The binder covers a mixed patch on its target, an SDR family oxidoreductase from Planctomycetota. An arginine-rich loop lies beside a helical stretch where hydrophobic side chains are interspersed with charged ones.

Target sequence: MTKVAIVTGGSSGIGLATARKLSPDYQVVVVDLRPAEGFDTLVADVRDRARAIEIVKSLPRLDALVTCAGTSQDLWEDVLGVDLTGTYNYVCAASPVFESQKSGKIVTIASTVAIRARRRLASHAAAKAGVIGLTRAAARDLGRYGVNVNAVAPGLVEGPLAASVPAEVRQRLIDETALGRLATPEDVAAVVAFLCGDGARYVTGEVIRVDGGQLA

Starting binder, a 70-residue minibinder: GRFDIGNEDDDEGWAARYAFLKDYFKDRGLDFSPYESDNPKAAVKAIYSDFDDDDFYELFVYFASKAAEQ

The binder's third helix makes most of the contacts, facing target R118, R119 and R120 with acidic residues and target L156, V165, V169 and L173 with aromatic ones. Every residue numbered above 70 below belongs to the target, and the rest to the binder. Each mutant is made from, and compared with, the best design so far, called the baseline. All structures and binding effects are model predictions, and experiments might show something different.

## Mutant 1: Y24D and F60W

Y24, in the first helix, hydrogen-bonds to target R120, while F60, in the third, rests against L156, V165, L173 and L182. The mutant is predicted to bind much more weakly, and its placement is unreliable. Tryptophan may be too bulky for that hydrophobic site, but Y24D could also be responsible.

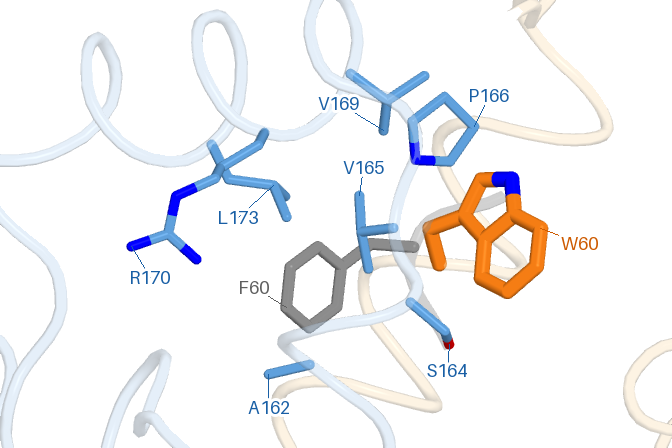
F60W near target V165, V169 and L173, with the old side chain gray, the new one orange and target residues blue. Only one of the repeated predictions is pictured each time, with dashes for its possible hydrogen bonds; the discussion ignores those that don't recur across predictions.

## Mutant 2: F51Y and A67G

Loop residue F51 grazes target R172, and A67, late in the third helix, touches L161. Predicted binding is weaker, with no trustworthy pose. Glycine removes a small hydrophobic contact and tends to destabilize helices, which offers one possible explanation.

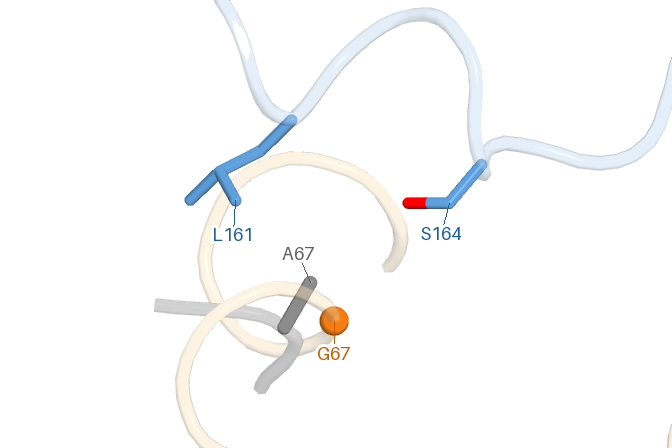
A67G near target L161 and S164, with the mutant overlaid on the earlier pose.

## Mutant 3: F60Y and F63Y

F60 sits among target L156, V165, L173 and L182, and F63, a helical turn away, lies against V165 and P166. This pair is predicted to bind more tightly and becomes the baseline.

Y60 keeps most of its neighbors, trades L182 for R170 and hydrogen-bonds to E158. Y63 packs as before. Tyrosine seems well suited to a hydrophobic site with a polar rim, though the two mutations share the credit.

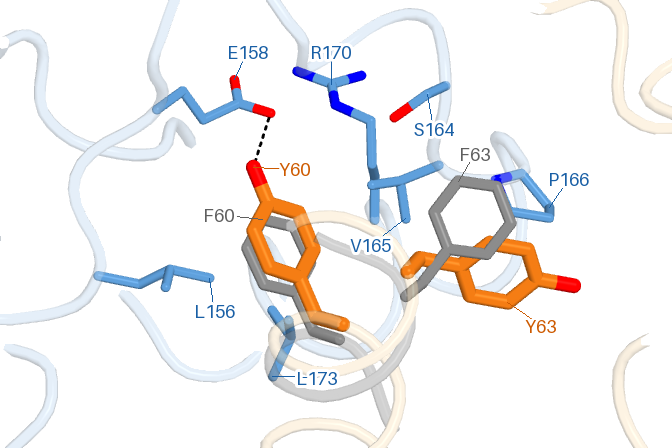
F60Y and F63Y among target L156, E158, V165, P166 and L173.

## Mutant 4: Y48F and Y60F

Y48, in the second helix, touches target E168 and V169 and hydrogen-bonds to E168. Y60 makes its own bond to E158. With both hydroxyls removed, the mutant is predicted to bind far more weakly. The pose is uncertain, but neither phenylalanine can donate a side-chain hydrogen bond to a glutamate.

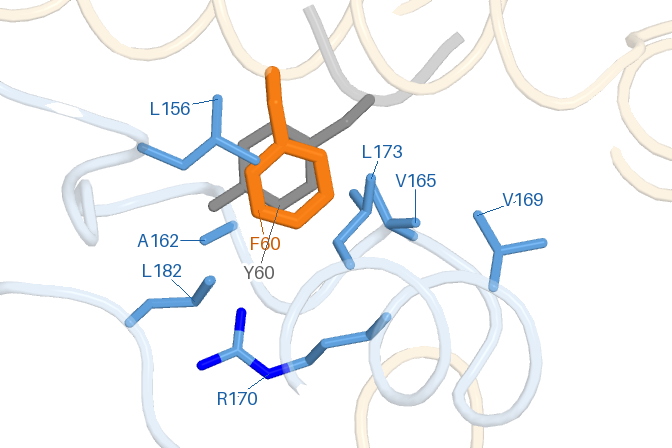
Y60F among target L156, V165, L173 and L182.

## Mutant 5: D52K and D53E

Loop residue D52 forms a salt bridge with target R119. D53, at the start of the third helix, makes a backbone hydrogen bond to R118 and lies against the like-charged E176. The mutant is expected to bind more weakly.

K52 finds no lasting partner, and E53 remains near E176. Although binder I5 gains contact with V165 and P166, the D54–R119 salt bridge and both tyrosine–glutamate bonds disappear. A positive charge probably fits poorly beside the arginine loop.

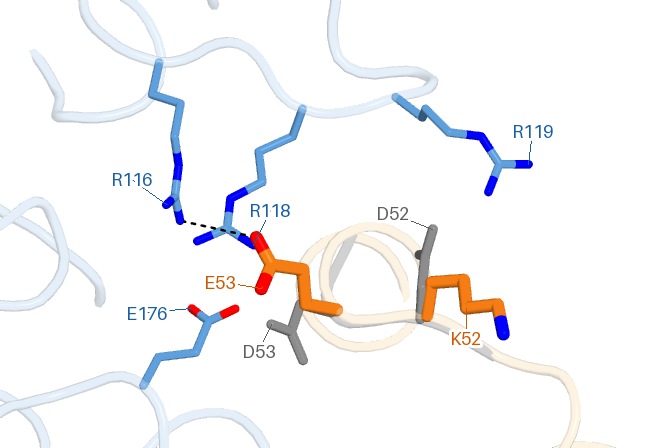
D52K and D53E near target R118, R119 and E176.

## Mutant 6: E58R and Y60F

E58, in the third helix, pairs with target R120 and touches L121, while Y60 bonds to E158. Modelled binding becomes much weaker.

The binder shifts, R58 sits close to the positive R119 and R120, and hydrogen bonds from Y24, Y48 and D53 are lost. F60 still packs but cannot bond to E158. Charge repulsion likely compounds that loss.

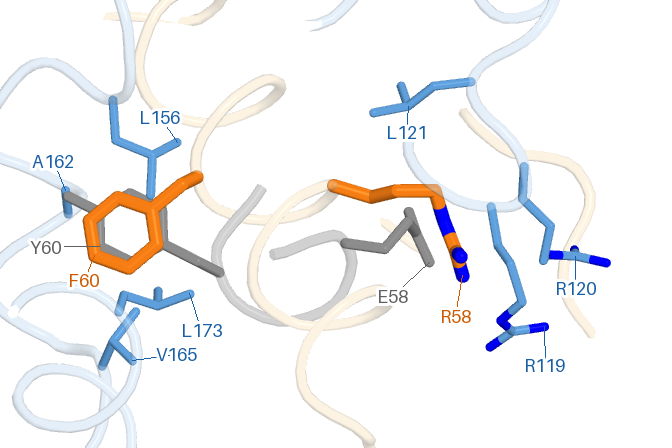
E58R and Y60F with target R119, R120, L121, L156 and L173.

## Mutant 7: D54E and E58L

D54, early in the third helix, forms salt bridges with target R118 and R119 and hydrogen-bonds to the R119 backbone. E58 pairs with R120. The prediction is for far weaker binding, without a dependable pose. Leucine cannot form a salt bridge, and glutamate may be too long to reproduce the geometry of D54.

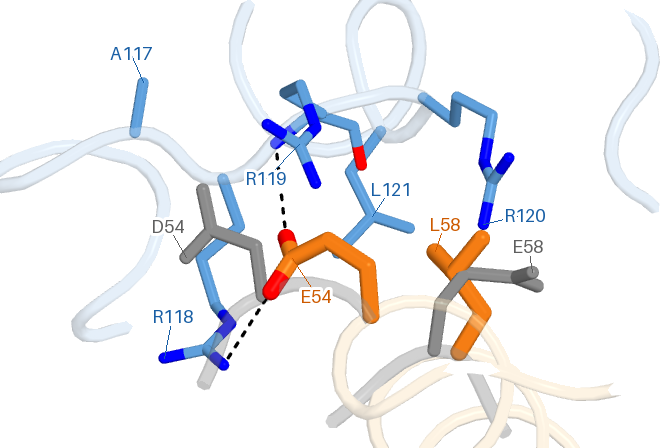
D54E and E58L beside the target loop from A117 to L121.

## Mutant 8: R17F and D54N

R17, in the first helix, forms a salt bridge with target E168, and D54 engages R118 and R119. This mutant is predicted to bind much more weakly and cannot be placed with confidence. Asparagine keeps roughly the shape of aspartate, but both mutations remove a charge that had a partner.

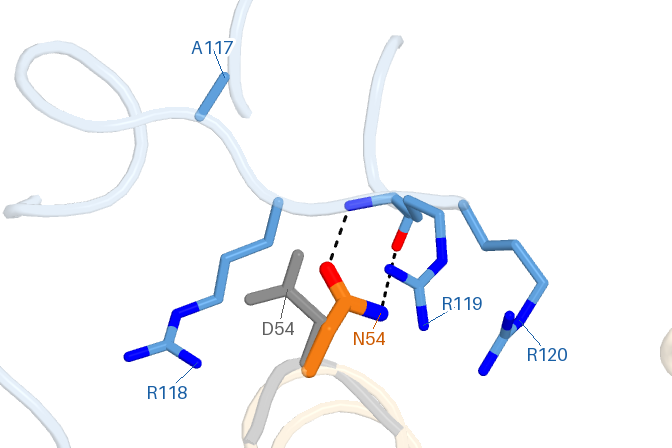
D54N beside target R118, R119 and R120.

## Mutant 9: D54F and Y63E

D54 sits against the target's arginine loop, and Y63 covers V165 and P166. Computed binding is far weaker, and the pose is in doubt. Both mutations plausibly mismatch their surroundings, putting a nonpolar ring at a charged site and a charge at a nonpolar one.

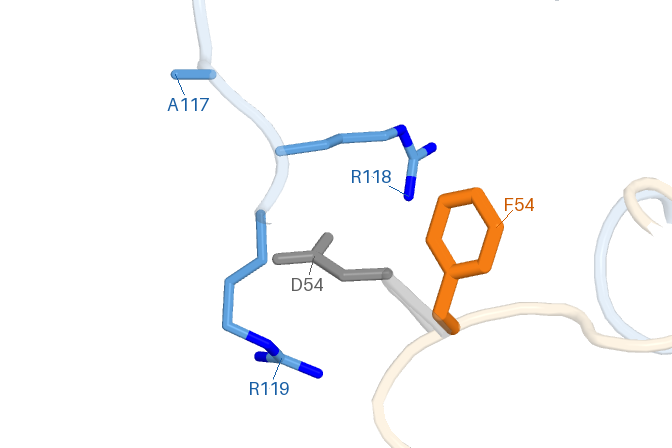
D54F near target R118 and R119, with the mutant overlaid on the earlier pose.

## Mutant 10: Y48M and D54E

Y48 contacts target E168 and V169, while D54 holds R118 and R119. The mutant is expected to bind much more weakly, with no reliable placement. Every replacement of D54 has now fared badly, even one that keeps the charge. That suggests both length and charge matter, although each came with a second mutation.

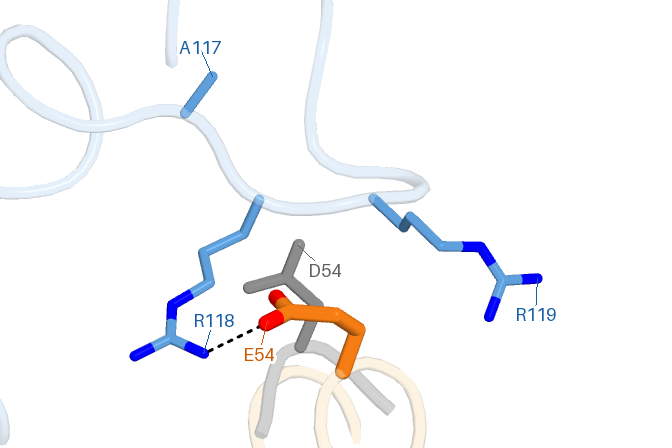
D54E next to target A117, R118 and R119.

## Mutant 11: F3R and A64L

F3, in the N-terminal loop, touches target S164, and A64, in the third helix, only just reaches L161. Predicted binding is tighter, and both mutations enter the baseline.

L64 packs against L161 and V165, while R3 has no steady partner. Added hydrophobic contact may explain the gain, though R3 could contribute indirectly. It comes despite the loss of the Y24–R120 and Y48–E168 hydrogen bonds and the D55–R120 salt bridge, so those appear dispensable.

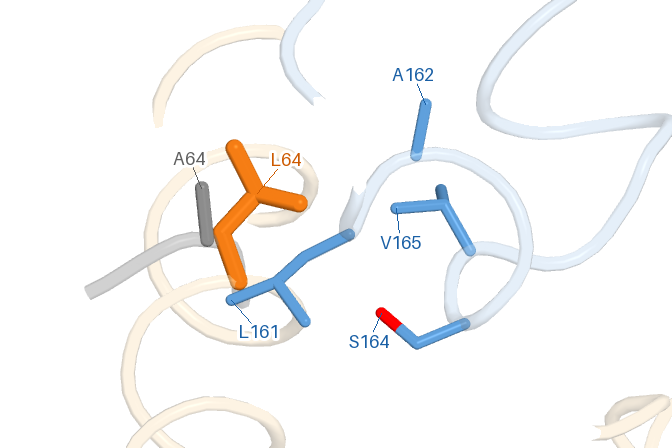
A64L beside target L161 and V165.

## Mutant 12: Y48F and V61Y

Y48 now simply packs against target E168 and V169, and V61, in the third helix, has no consistent target contact. The mutant is predicted to bind far more weakly.

F48 keeps the same neighbors. Y61 reaches S72, L121 and H124, hydrogen-bonding to the last, and the Y24 and D55 links to R120 return. However, Y60 loses its bond to E158 and L64 leaves V165. The large new ring may push the helix out of position.

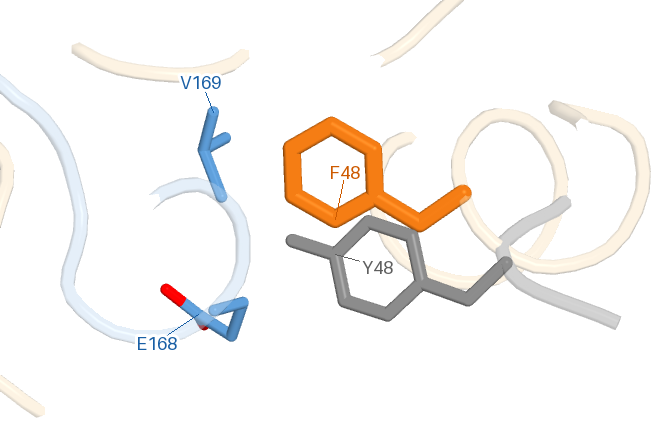
Y48F against target E168 and V169.

## Mutant 13: N7Q and Y57F

Loop residue N7 brushes target A163, V165 and P166. Y57, in the third helix, lies against R118, L121 and L173. The mutant is predicted to bind about as tightly as the baseline, which stays in place.

Q7 touches P166 and hydrogen-bonds to the A163 backbone, and D55 regains R120. F57 keeps all the packing of Y57, suggesting that the ring matters more here than the hydroxyl.

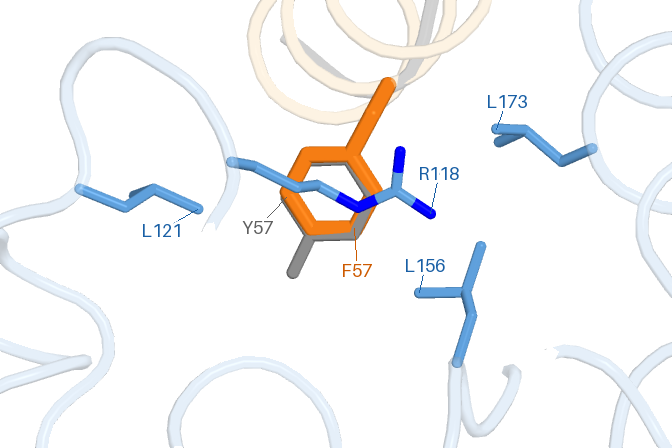
Y57F among target R118, L121, L156 and L173.

## Mutant 14: F56M and Y60R

F56, in the third helix, packs against target V169 and R172, and Y60 occupies its hydrophobic site beside E158. Modelled binding is much weaker and the pose unreliable. Arginine could in principle pair with E158, but two flexible chains probably fill this surface less well than two rings.

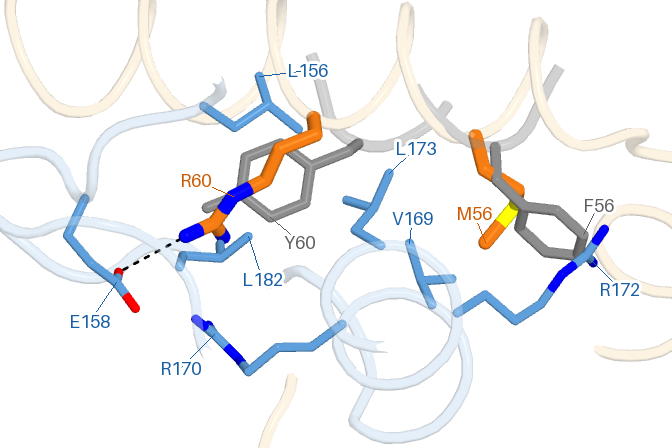
F56M and Y60R near target L156, E158, V169, R172 and L173.

## Mutant 15: N7Q and W14L

N7 lightly contacts the target around V165, and W14, in the first helix, grazes E168. This pair is expected to bind more weakly.

Neither new residue holds a target contact, and small gains and losses elsewhere do not explain the result. Since N7Q was tolerated in mutant 13, suspicion falls on W14L, perhaps through the binder's own packing.

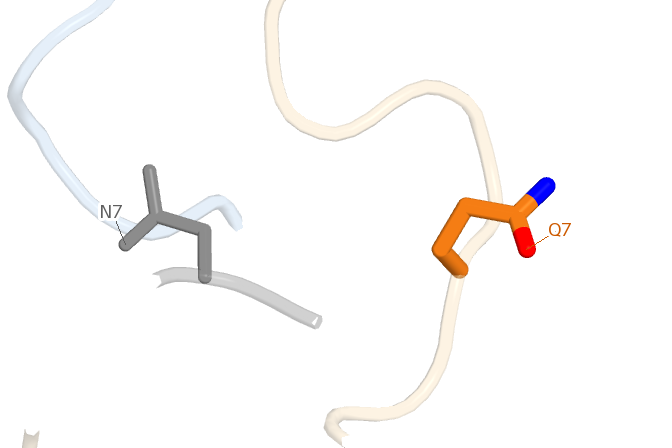
N7Q, with the old binder overlaid on the new pose and no target residue close enough to draw.

## Mutant 16: R28D and Y48N

R28, in the first helix, sits near the like-charged target R120, and Y48 rests on E168 and V169. The prediction is for much weaker binding, with an uncertain pose. Reversing the charge should ease repulsion, so the lost Y48 ring may be the larger problem.

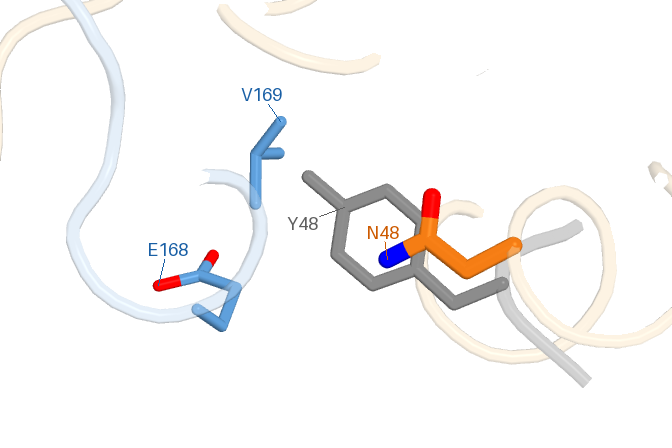
Y48N near target E168 and V169, with the mutant overlaid on the earlier pose.

## Mutant 17: D53S and L64T

D53 bonds to target R118 through the backbone but presses its negative charge against E176. L64 touches L161 and V165. The mutant is predicted to bind more tightly and takes over as the baseline.

S53 keeps the backbone bond and adds a hydrogen bond to E176. T64 retains only L161, while F56 gains L173, Y57 gains L156, and R17 shifts its packing from E168 to P166. Turning a repulsion into a hydrogen bond is the likeliest benefit, though D53S is not tested alone.

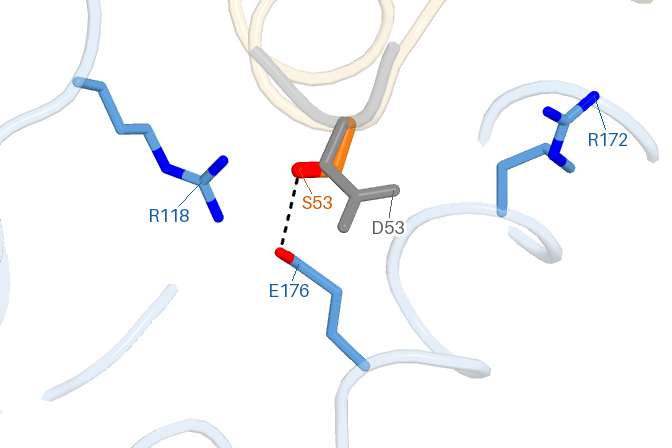
D53S beside target R118, R172 and E176.

## Mutant 18: Y63F and K66R

Y63 covers target V165 and P166 and makes a backbone hydrogen bond with S164. K66, further along the helix, has no stable target contact. Computed binding is far weaker.

F63 keeps the packing but loses the S164 bond, R66 finds no partner, and Y60 packs less against E158. The Y63 hydroxyl may matter, but these modest changes do not fully explain so large a drop.

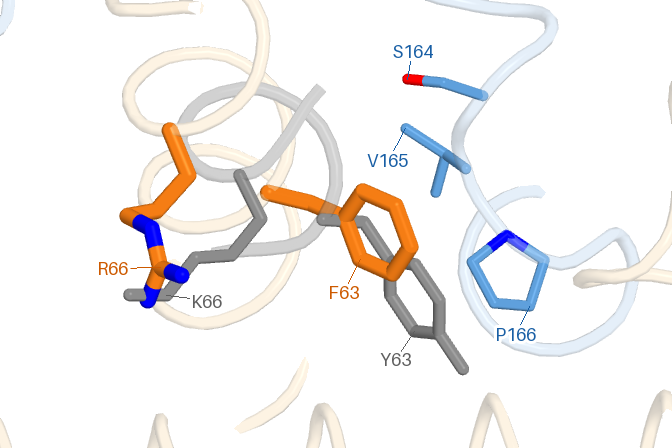
Y63F and K66R near target S164, V165 and P166.

## What this target wants

The best design is mutant 17, which carries F3R, D53S, F60Y, F63Y and A64T relative to the start. It is predicted to bind much more tightly than the starting binder, with a confidently modelled interface.

Final binder: GRRDIGNEDDDEGWAARYAFLKDYFKDRGLDFSPYESDNPKAAVKAIYSDFDSDDFYELYVYYTSKAAEQ

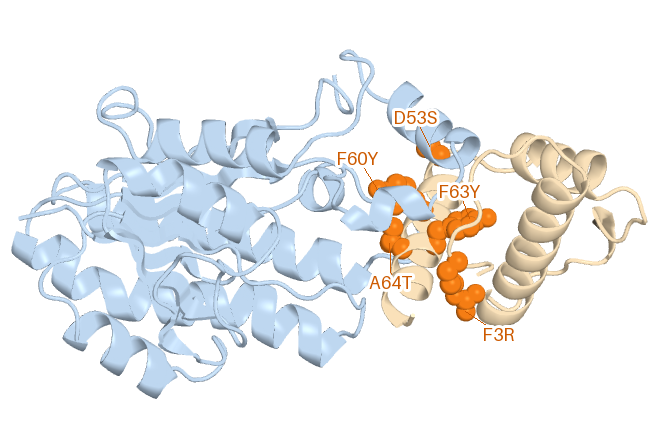
The final complex, with the target pale blue, the binder pale orange and side chains changed from the start as orange spheres.

The predictions favor a third helix that matches both halves of the patch. Facing the target's arginine loop, they favor acidic residues at binder positions 52, 54, 55 and 58, particularly aspartate at 54. Position 53 faces target E176 and does better with a small, neutral hydrogen-bond donor.

Over the hydrophobic half, they favor rings at binder positions 56, 57, 60 and 63, supported by Y48. Either phenylalanine or tyrosine appears to serve at 57, while tyrosine is preferred at 60 and 63, where target E158 and S164 offer hydrogen bonds. Leucine or threonine at 64 reaches target L161.

The changes to avoid are positive charges beside the arginine loop, an acid against E176, a bulky residue at 61 and removal of the interface rings. Because every mutant carries two mutations, these preferences remain inferences from pairs.